# Design review: a nanobody against a Chloroflexota rhodanese domain-containing protein

The target was a rhodanese domain-containing protein from Chloroflexota.

Target sequence: MRTIDHQELKQKMDHDESFRLVMALNEWQYQMKHIPGSLYFSTIQGALAELRKEDEIVVYCSDRTCIASTALGKVLENQGYTQLLHFAGGLAEWEQAGYPLEGRDAKA

Starting nanobody, numbered sequentially along the chain: EVQLVESGGGLVQPGRSLTLSCAASGFTVSTKDMGWYRQAPGKQRELVAAIGDGKTYYADSVKGRFTISRDNAKNSIYLQMNSLRPEDTALYYCAASERDSFLAYWGQGTQVTVSS

Predicted starting complex, target first:
């Protein structure tokens, strides 16, 4: 699974690239703050039902110490997803870069 | 083995109060994000309130009326529901999530019915 940084993710968004952005955290964390366009899933079955095998998928979580996005990426690889990208810097890197956020805490 | 057991549901008149309880076993509630969800007939399950990492969340429909709390000594969370309305009628679930995972553990639910 290839790792990308905030610059590459921002370019994908600015150029209207077709990809799925998946926050590998719980719904409470999603409601508080997430990158615009993010999906979240409460079960693996839900993710498999929504995500197509041919989708380009970016997974992320809180920061570089968070392993949830790597774990989700491995599950998806084992299920036959082949176009996976890891935004390893997560919410922390995105916020530090000054990019837009959505959610309850994004309005503060 | 992780278990979550809800209690405190019932039939109440509009404007009254209820307190829901969720007792956890197999983990310590302070180590996870804890939440209350509800599902009304024919509707999708919705997050009502959550507590974790020193912060709380409330859905707009319940702000000012519902309060989530945690009692670490009893390894439990609570939902104080005041000024109940008929639209609060639902099956209420306790949920626990790892902070490093999107996966959740669920209780069996406790029914709250608000009607005159």
């Amino acid at each position: 699974m290839r790792t990308i940084d905030h610059q590459e993710l921002k370019q994908k968004m600015d150029h209207d690239e077709s990809f799925r952005l998946v926050m590998a955290l719980n719904e409470w964390q999603y409601q508080m703050k997430h990158i615009p366009g993010s999906l979240y899933f409460s079960t693996i079955q839900g993710a498999l039902a929504e995500l197509r095998k041919e989708d380009e998928i970016v997974v992320y979580c809180s920061d570089r110490t968070c392993i949830a996005s790597t774990a989700l990426g491995k599950v998806l690889e084992n299920q036959g997803y082949t176009q996976l990208l890891h935004f390893a810097g997560g919410l922390a890197e995105w916020e530090q870069a000054g990019y837009p956020l959505e959610g309850r805490d994004a309005k503060a | 083995e992780v278990q979550l057991v809800e209690s405190g549901g019932g039939l109440v008149q509009p404007g009254r109060s209820l307190t829901l309880s969720c007792a956890a076993s197999g983990f310590t509630v302070s180590t996870k994000d804890m939440g209350w969800y509800r599902q009304a007939p024919g509707k999708q399950r919705e997050l009502v309130a959550a507590i974790g990492d020193g912060k709380t969340y409330y859905a707009d429909s319940v702000k000012g009326r519902f309060t989530i709390s945690r009692d670490n000594a009893k390894n439990s969370i609570y939902l104080q529901m005041n000024s109940l309305r008929p639209e609060d009628t639902a099956l209420y679930y306790c949920a626990a999530s790892e902070r490093d995972s999107f996966l959740a553990y669920w209780g069996q639910g406790t029914q709250v019915t608000v009607s005159s």

Every structure and every effect on binding described here was predicted by computation, and none was measured.

## 1. R99G/F102Y

Variant R99G/F102Y, assessed against the target, showed a loss in predicted affinity. In the binder's CDR3, Phe102 had rested on a hydrophobic patch formed by target Ala24, Leu25, Ile44 and Leu72, while Arg99 only grazed target Gln29. The variant could not be placed reliably on the target.

Tyrosine may have brought an unsatisfied hydroxyl into the patch, and glycine may have made the loop too flexible, but the two effects could not be separated. The starting design remained the template, the best design so far and the basis for the next variant.

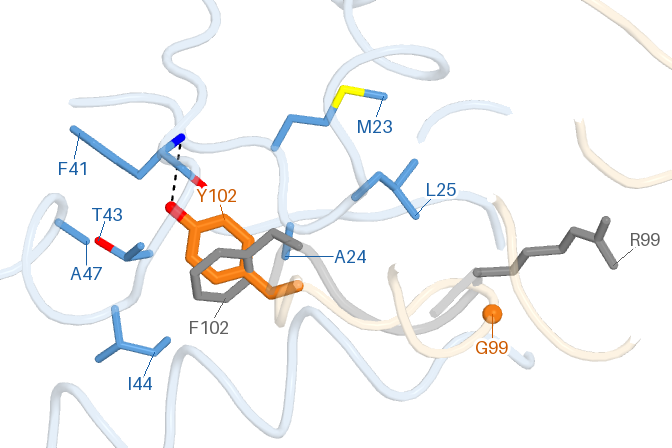
Binder mutations R99G/F102Y, with old side chains in gray, new ones in orange, and target residues including Ala24, Leu25 and Ile44 in blue. In every panel, a dashed line is a polar contact in that particular model; some don't hold up in repeat predictions, and the text doesn't count them.

## 2. D33T/F102W

For this binder, D33T/F102W was predicted to hinder binding. Asp33 in CDR1 had hydrogen-bonded to target Asn26 and lain against target Trp28, and binder Phe102 had covered the hydrophobic patch. No dependable model of the new complex emerged.

Threonine might not reproduce the carboxylate's hydrogen bond, and tryptophan might be too bulky for the patch. Either could account for the loss, and neither mutation was kept.

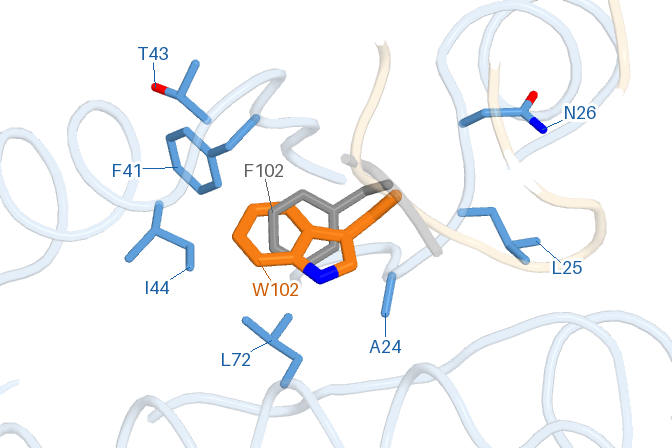
Binder mutation F102W, shown with target Ala24, Leu25, Phe41, Ile44 and Leu72.

## 3. G52I

The binder was altered by G52I, and its modelled grip on the target loosened. Gly52 in CDR2 had made only marginal contact with target Trp28, and the isoleucine variant had no well-defined binding position.

Isoleucine branches right beside the backbone, so it may have crowded Trp28 or strained a loop shape that glycine allowed. The template kept Gly52.

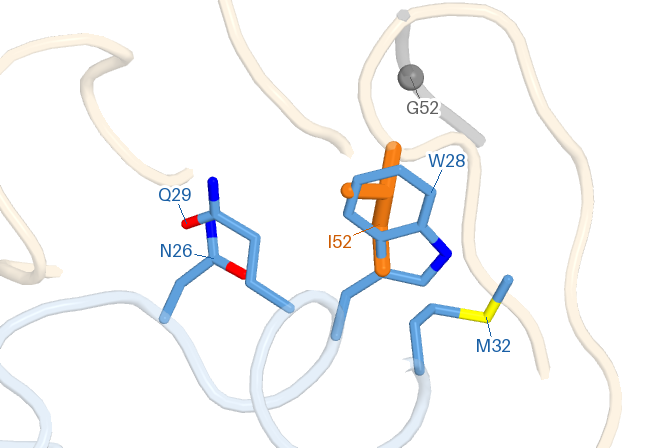
The G52I variant laid onto the template's bound position, with target Asn26, Trp28, Gln29 and Met32.

## 4. K55E

Variant K55E came out with lower computed affinity than the template. Lys55 in CDR2 had lain along target Trp28 and Met32 and formed a salt bridge with target Asp105. With glutamate there, the arrangement of the complex was uncertain.

The likeliest explanation was the charge reversal, which would turn attraction to Asp105 into repulsion. The shorter side chain also offers less hydrocarbon for packing. The mutation was dropped.

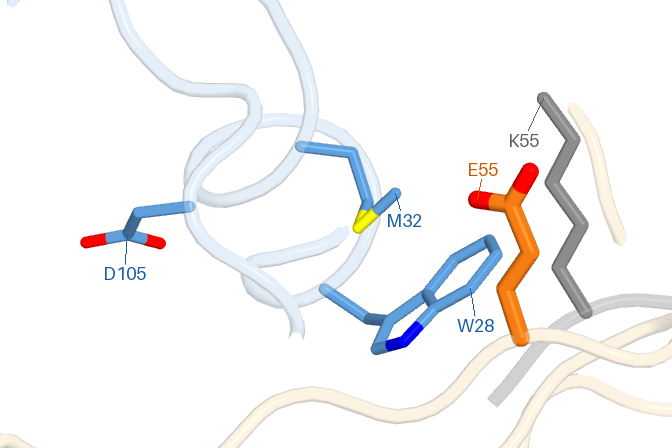
Binder mutation K55E beside target Trp28, Met32 and Asp105.

## 5. A50F/L103H

In this nanobody, A50F/L103H hindered predicted binding. Ala50 in CDR2 had sat directly against target Trp28, whereas Leu103 in CDR3 only brushed target Ser42. The variant's own contacts could not be established.

A phenyl ring in the space of a methyl group could well collide with Trp28, although a cost from the more polar histidine could not be excluded. The template stayed as it was.

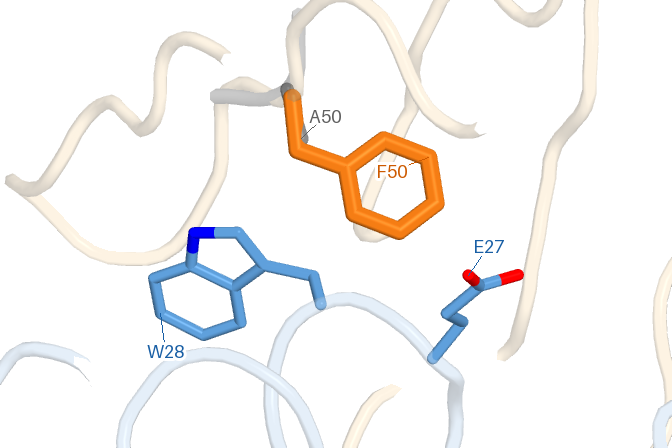
Binder mutation A50F with target Glu27 and Trp28.

## 6. D53L/R99M

With D53L/R99M, the binder's hold on the target was predicted to weaken. Both positions were peripheral: Asp53 in CDR2 had scarcely reached target Trp28, and Arg99 in CDR3 had skimmed target Gln29. The variant gave no trustworthy complex, and such slight contacts did not explain the loss. Neither of these charged-to-hydrophobic mutations was carried forward.

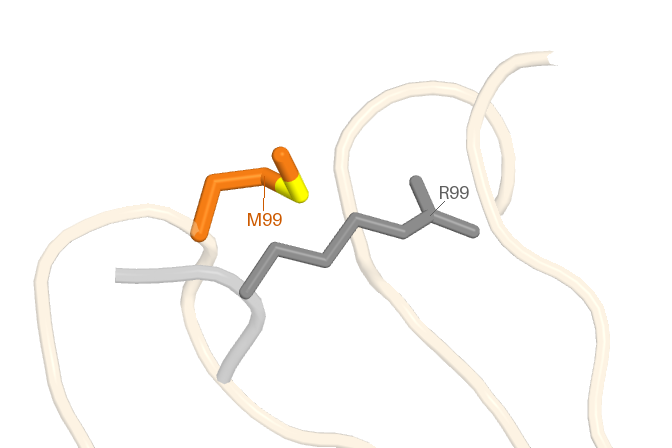
Binder mutation R99M, with no target residue near enough to be drawn.

## 7. F102M

Variant F102M, evaluated against the target, showed a gain in predicted affinity. Where binder Phe102 had contacted target Ala24, Leu25, Ile44 and Leu72, Met102 settled against Ala24 and Phe41. Elsewhere, binder Asp100 gained hydrogen bonds to target Gln29, including a backbone-mediated bond, while binder Tyr57 lost its packing against target Trp28.

Methionine is hydrophobic like phenylalanine, but slimmer and more flexible. It may have let CDR3 seat itself better, so that part of the benefit arose at Asp100. This variant became the template.

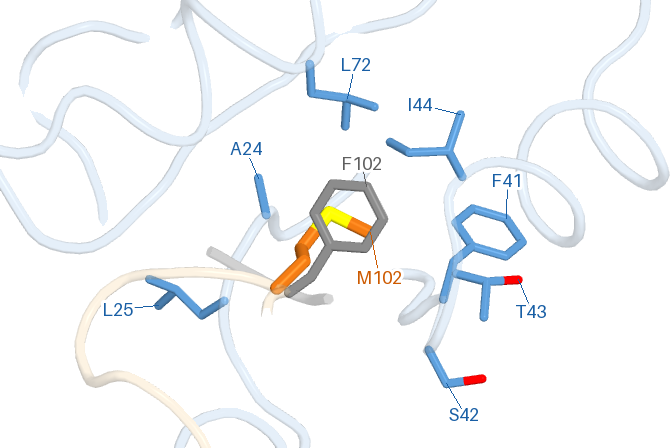
Binder mutation F102M among target Ala24, Leu25, Phe41, Ile44 and Leu72.

## 8. D100S/M102Y

For the new template, D100S/M102Y was predicted to hinder binding severely. Binder Asp100 had hydrogen-bonded to target Gln29 and Ser62 and touched Leu25 and Cys66, while binder Met102 had met target Ala24 and Phe41. No reliable binding arrangement was found for the variant.

Serine is probably too short to maintain that polar network, and tyrosine put a rigid ring back at position 102. Both variants containing Tyr102 had fared worse, but each carried a second mutation, so tyrosine's share was unresolved. Asp100 and Met102 were retained.

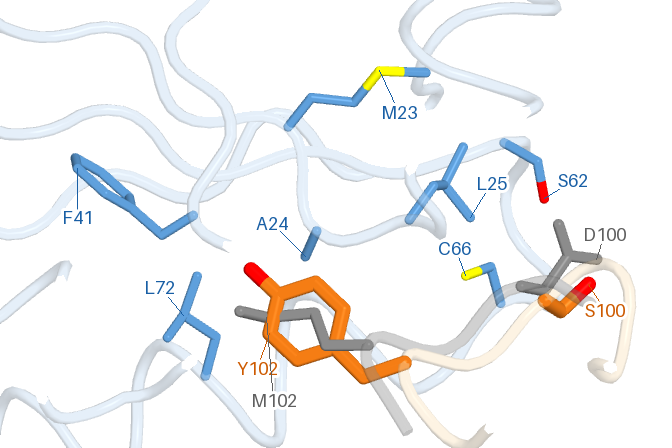
Binder mutations D100S/M102Y with target Ala24, Leu25, Phe41, Ser62 and Cys66.

## 9. G52L

The binder was changed by G52L, which greatly loosened its computed grip. Binder Gly52 had again been at the very edge of target Trp28, and the leucine variant could not be positioned with any certainty.

Leucine branches one carbon farther out than isoleucine, so the two results together suggested that branched hydrophobic bulk near the backbone fitted poorly here. The template was unchanged.

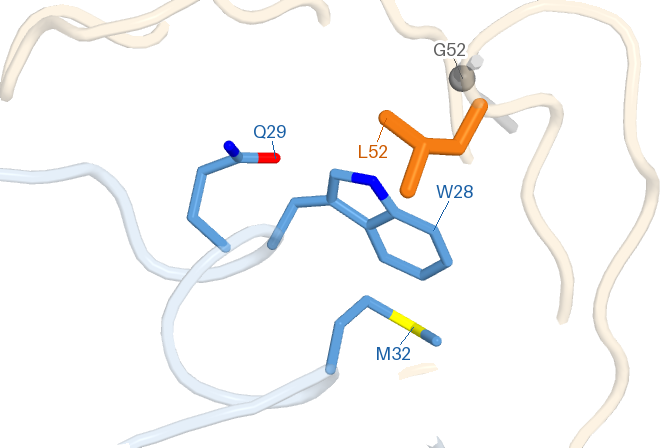
Binder mutation G52L near target Trp28, Gln29 and Met32.

## 10. S97E

Variant S97E showed a large loss in predicted affinity. Ser97 in CDR3 had rested against target Asn26, and the model of the glutamate variant was too uncertain to give contacts.

Glutamate may have placed a charge where it would be partly shielded from water. Nearby acids, such as target Glu27 and binder Asp33, could have added repulsion. The mutation was set aside.

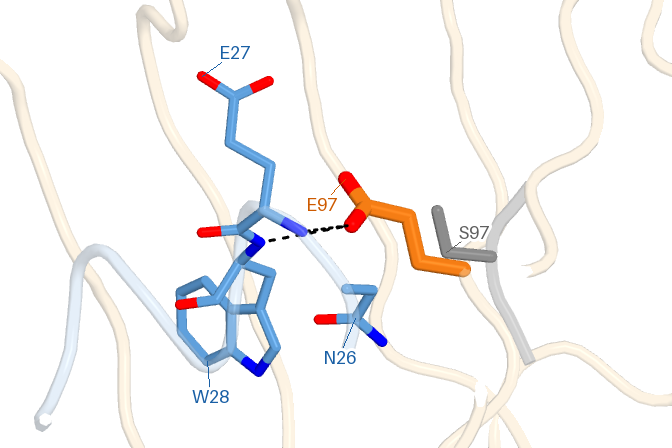
Binder mutation S97E with target Asn26, Glu27 and Trp28.

## 11. D100W

For this binder, D100W strongly hindered modelled binding. Binder Asp100 had fitted against target Leu25 and Cys66 while hydrogen-bonding to Gln29 and Ser62. Its replacement left no credible bound structure.

An indole cannot accept hydrogen bonds as a carboxylate does, and it needs much more room. This single mutation supported the inference that the site suits a compact acceptor, and Asp100 stayed in the template.

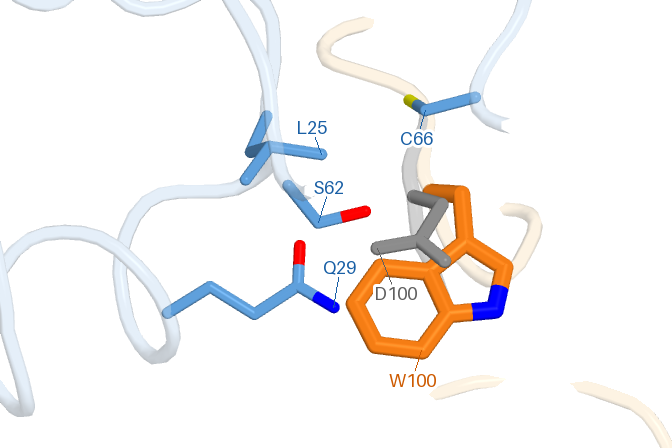
Binder mutation D100W with target Leu25, Gln29, Ser62 and Cys66.

## 12. K55R/S97L

The binder was altered by K55R/S97L, and its predicted grip tightened. In the template, binder Lys55 had contacted target Met32 and formed a salt bridge with Asp105. Arg55 preserved both interactions and also lay against target Trp28. Binder Leu97 leaned on target Asn26, as serine had.

Arginine's flat guanidinium group can pair with a carboxylate while packing against an aromatic ring, and leucine may have filled more space without adding charge. Neither mutation was tried alone, so the gain belonged to the pair. Both joined Met102 in the template.

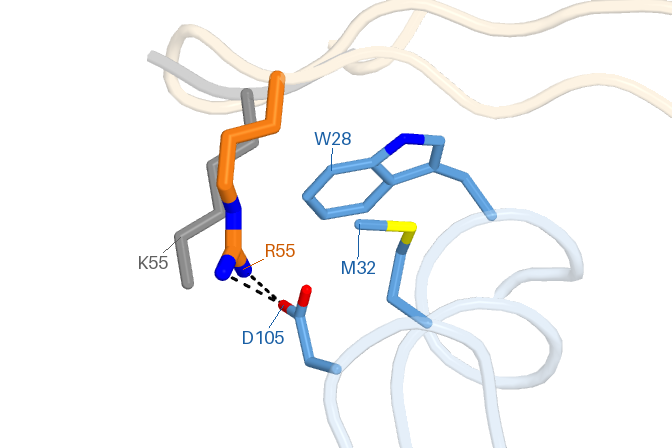
Binder mutation K55R beside target Trp28, Met32 and Asp105.

## 13. L97R

Variant L97R, set against the target, suffered a large loss in computed affinity. Binder Leu97 had been in contact with target Asn26, whereas the arginine variant had no dependable placement.

Serine and leucine had both been accommodated here, while glutamate and arginine were each very costly. The site therefore seemed to reject long, charged side chains of either sign, perhaps because burying them cost too much. Leu97 was kept.

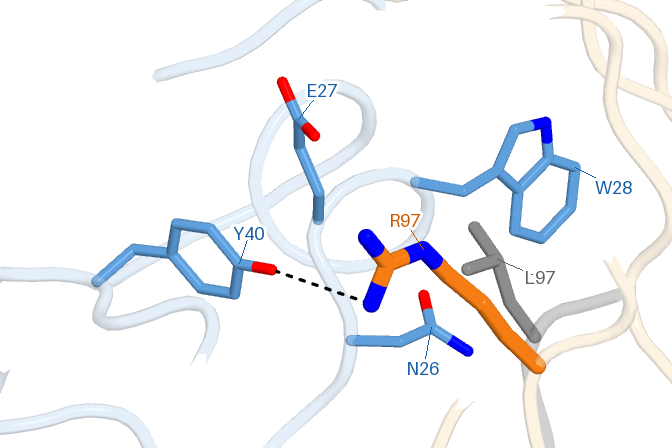
Binder mutation L97R with target Asn26, Glu27, Trp28 and Tyr40.

## 14. R55N/L97I

In this template, R55N/L97I was predicted to impair binding sharply. Binder Arg55 had spanned target Trp28, Met32 and Asp105, and binder Leu97 had adjoined target Asn26. How the variant would sit on the target remained unresolved.

Short, neutral asparagine cannot form the salt bridge, which would fit the earlier loss with K55E. Isoleucine's branching beside the backbone might also have disturbed CDR3, so the cause could not be assigned. Neither mutation was adopted.

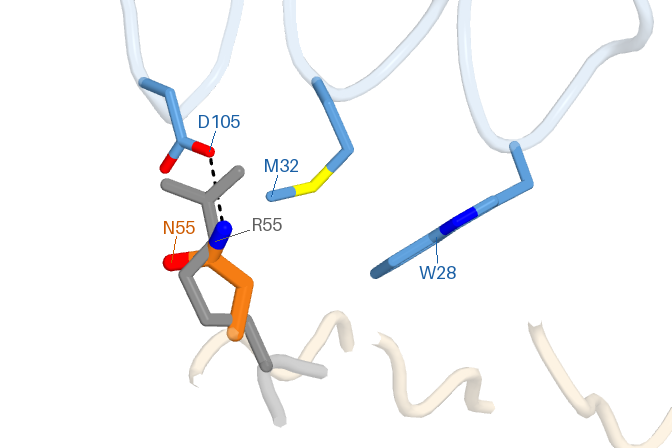
Binder mutation R55N with target Trp28, Met32 and Asp105.

## 15. G52R

With G52R, the binder's modelled hold on the target became much tighter. Binder Gly52 had hardly reached target Trp28, but Arg52 packed against it. Binder Tyr57 also gained contact with target Met32, while binder Asp100 lost its contact with target Leu25.

The losses with isoleucine and leucine thus did not mean that only glycine would fit. Arginine's slender, flexible stem may have cleared a space too narrow for branched groups and brought its flat end to the indole. The template had also changed since those variants, which may have contributed. Arg52 was carried forward.

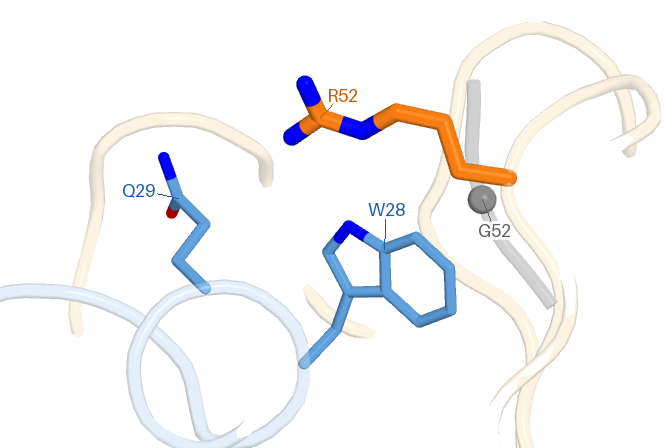
Binder mutation G52R with target Trp28 and Gln29.

## 16. T56N

Variant T56N showed essentially no change in predicted affinity. Thr56 in CDR2 had lightly brushed target Trp28 and Met32, and Asn56 retained only a glancing contact with Met32.

Exchanging one small polar residue for another at the rim probably left the important interactions intact. The template kept Thr56.

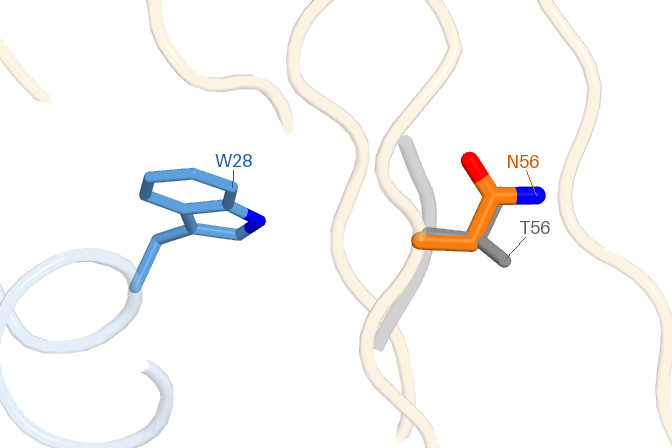
Binder mutation T56N near target Trp28.

## The best design

The highest-ranked design carried G52R/K55R/S97L/F102M. It was predicted to bind far better than the starting nanobody, and its interface was modelled with confidence.

Final sequence: EVQLVESGGGLVQPGRSLTLSCAASGFTVSTKDMGWYRQAPGKQRELVAAIRDGRTYYADSVKGRFTISRDNAKNSIYLQMNSLRPEDTALYYCAALERDSMLAYWGQGTQVTVSS

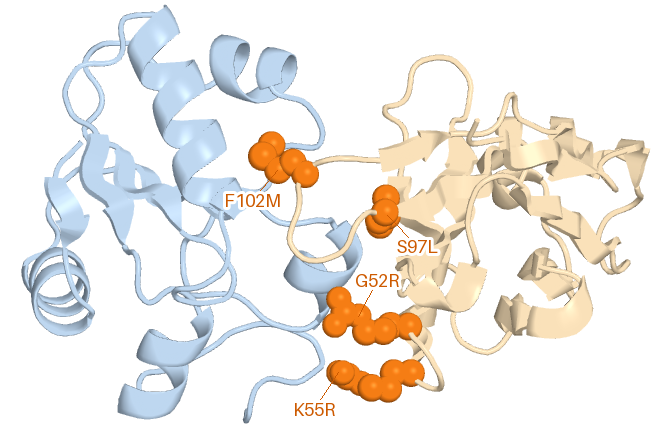
The whole final complex, with the target in pale blue, the binder in pale orange and the side chains that differ from the start as orange spheres.

## What this target wants from a binder

The predictions favored close packing around the target's helical Trp28, supplied by binder Asp33, Ala50, Arg52, Arg55 and Tyr57. Position 52 did best with arginine. Position 55 appeared to need a long, positive side chain able to reach target Asp105, and position 50 probably needed to stay small.

In CDR3, the models favored flexible, hydrophobic Met102, which finally lay against target Ala24, Phe41, Ile44 and Leu72. They also favored compact Asp100, hydrogen-bonded to target Gln29 and Ser62, and an uncharged residue such as Leu97 against target Asn26. That asparagine also made hydrogen bonds with binder Asp33 and, through backbone groups, with binder Glu98 and Ser101.

Other contacts in the final model were never tested by mutation. Binder Tyr37 and Leu47 held target Glu27. Target Arg104 packed against binder Tyr57, made a backbone hydrogen bond with Tyr58 and a salt bridge with Asp60, although binder Lys63 placed a like charge nearby.

Single mutations in the binder argued against isoleucine or leucine at 52, an acid at 55, a long charged residue at 97 and tryptophan at 100. The predictions also disfavored variants with phenylalanine at 50, asparagine at 55, or tyrosine or tryptophan at 102, but that evidence came only from paired mutations and was less certain.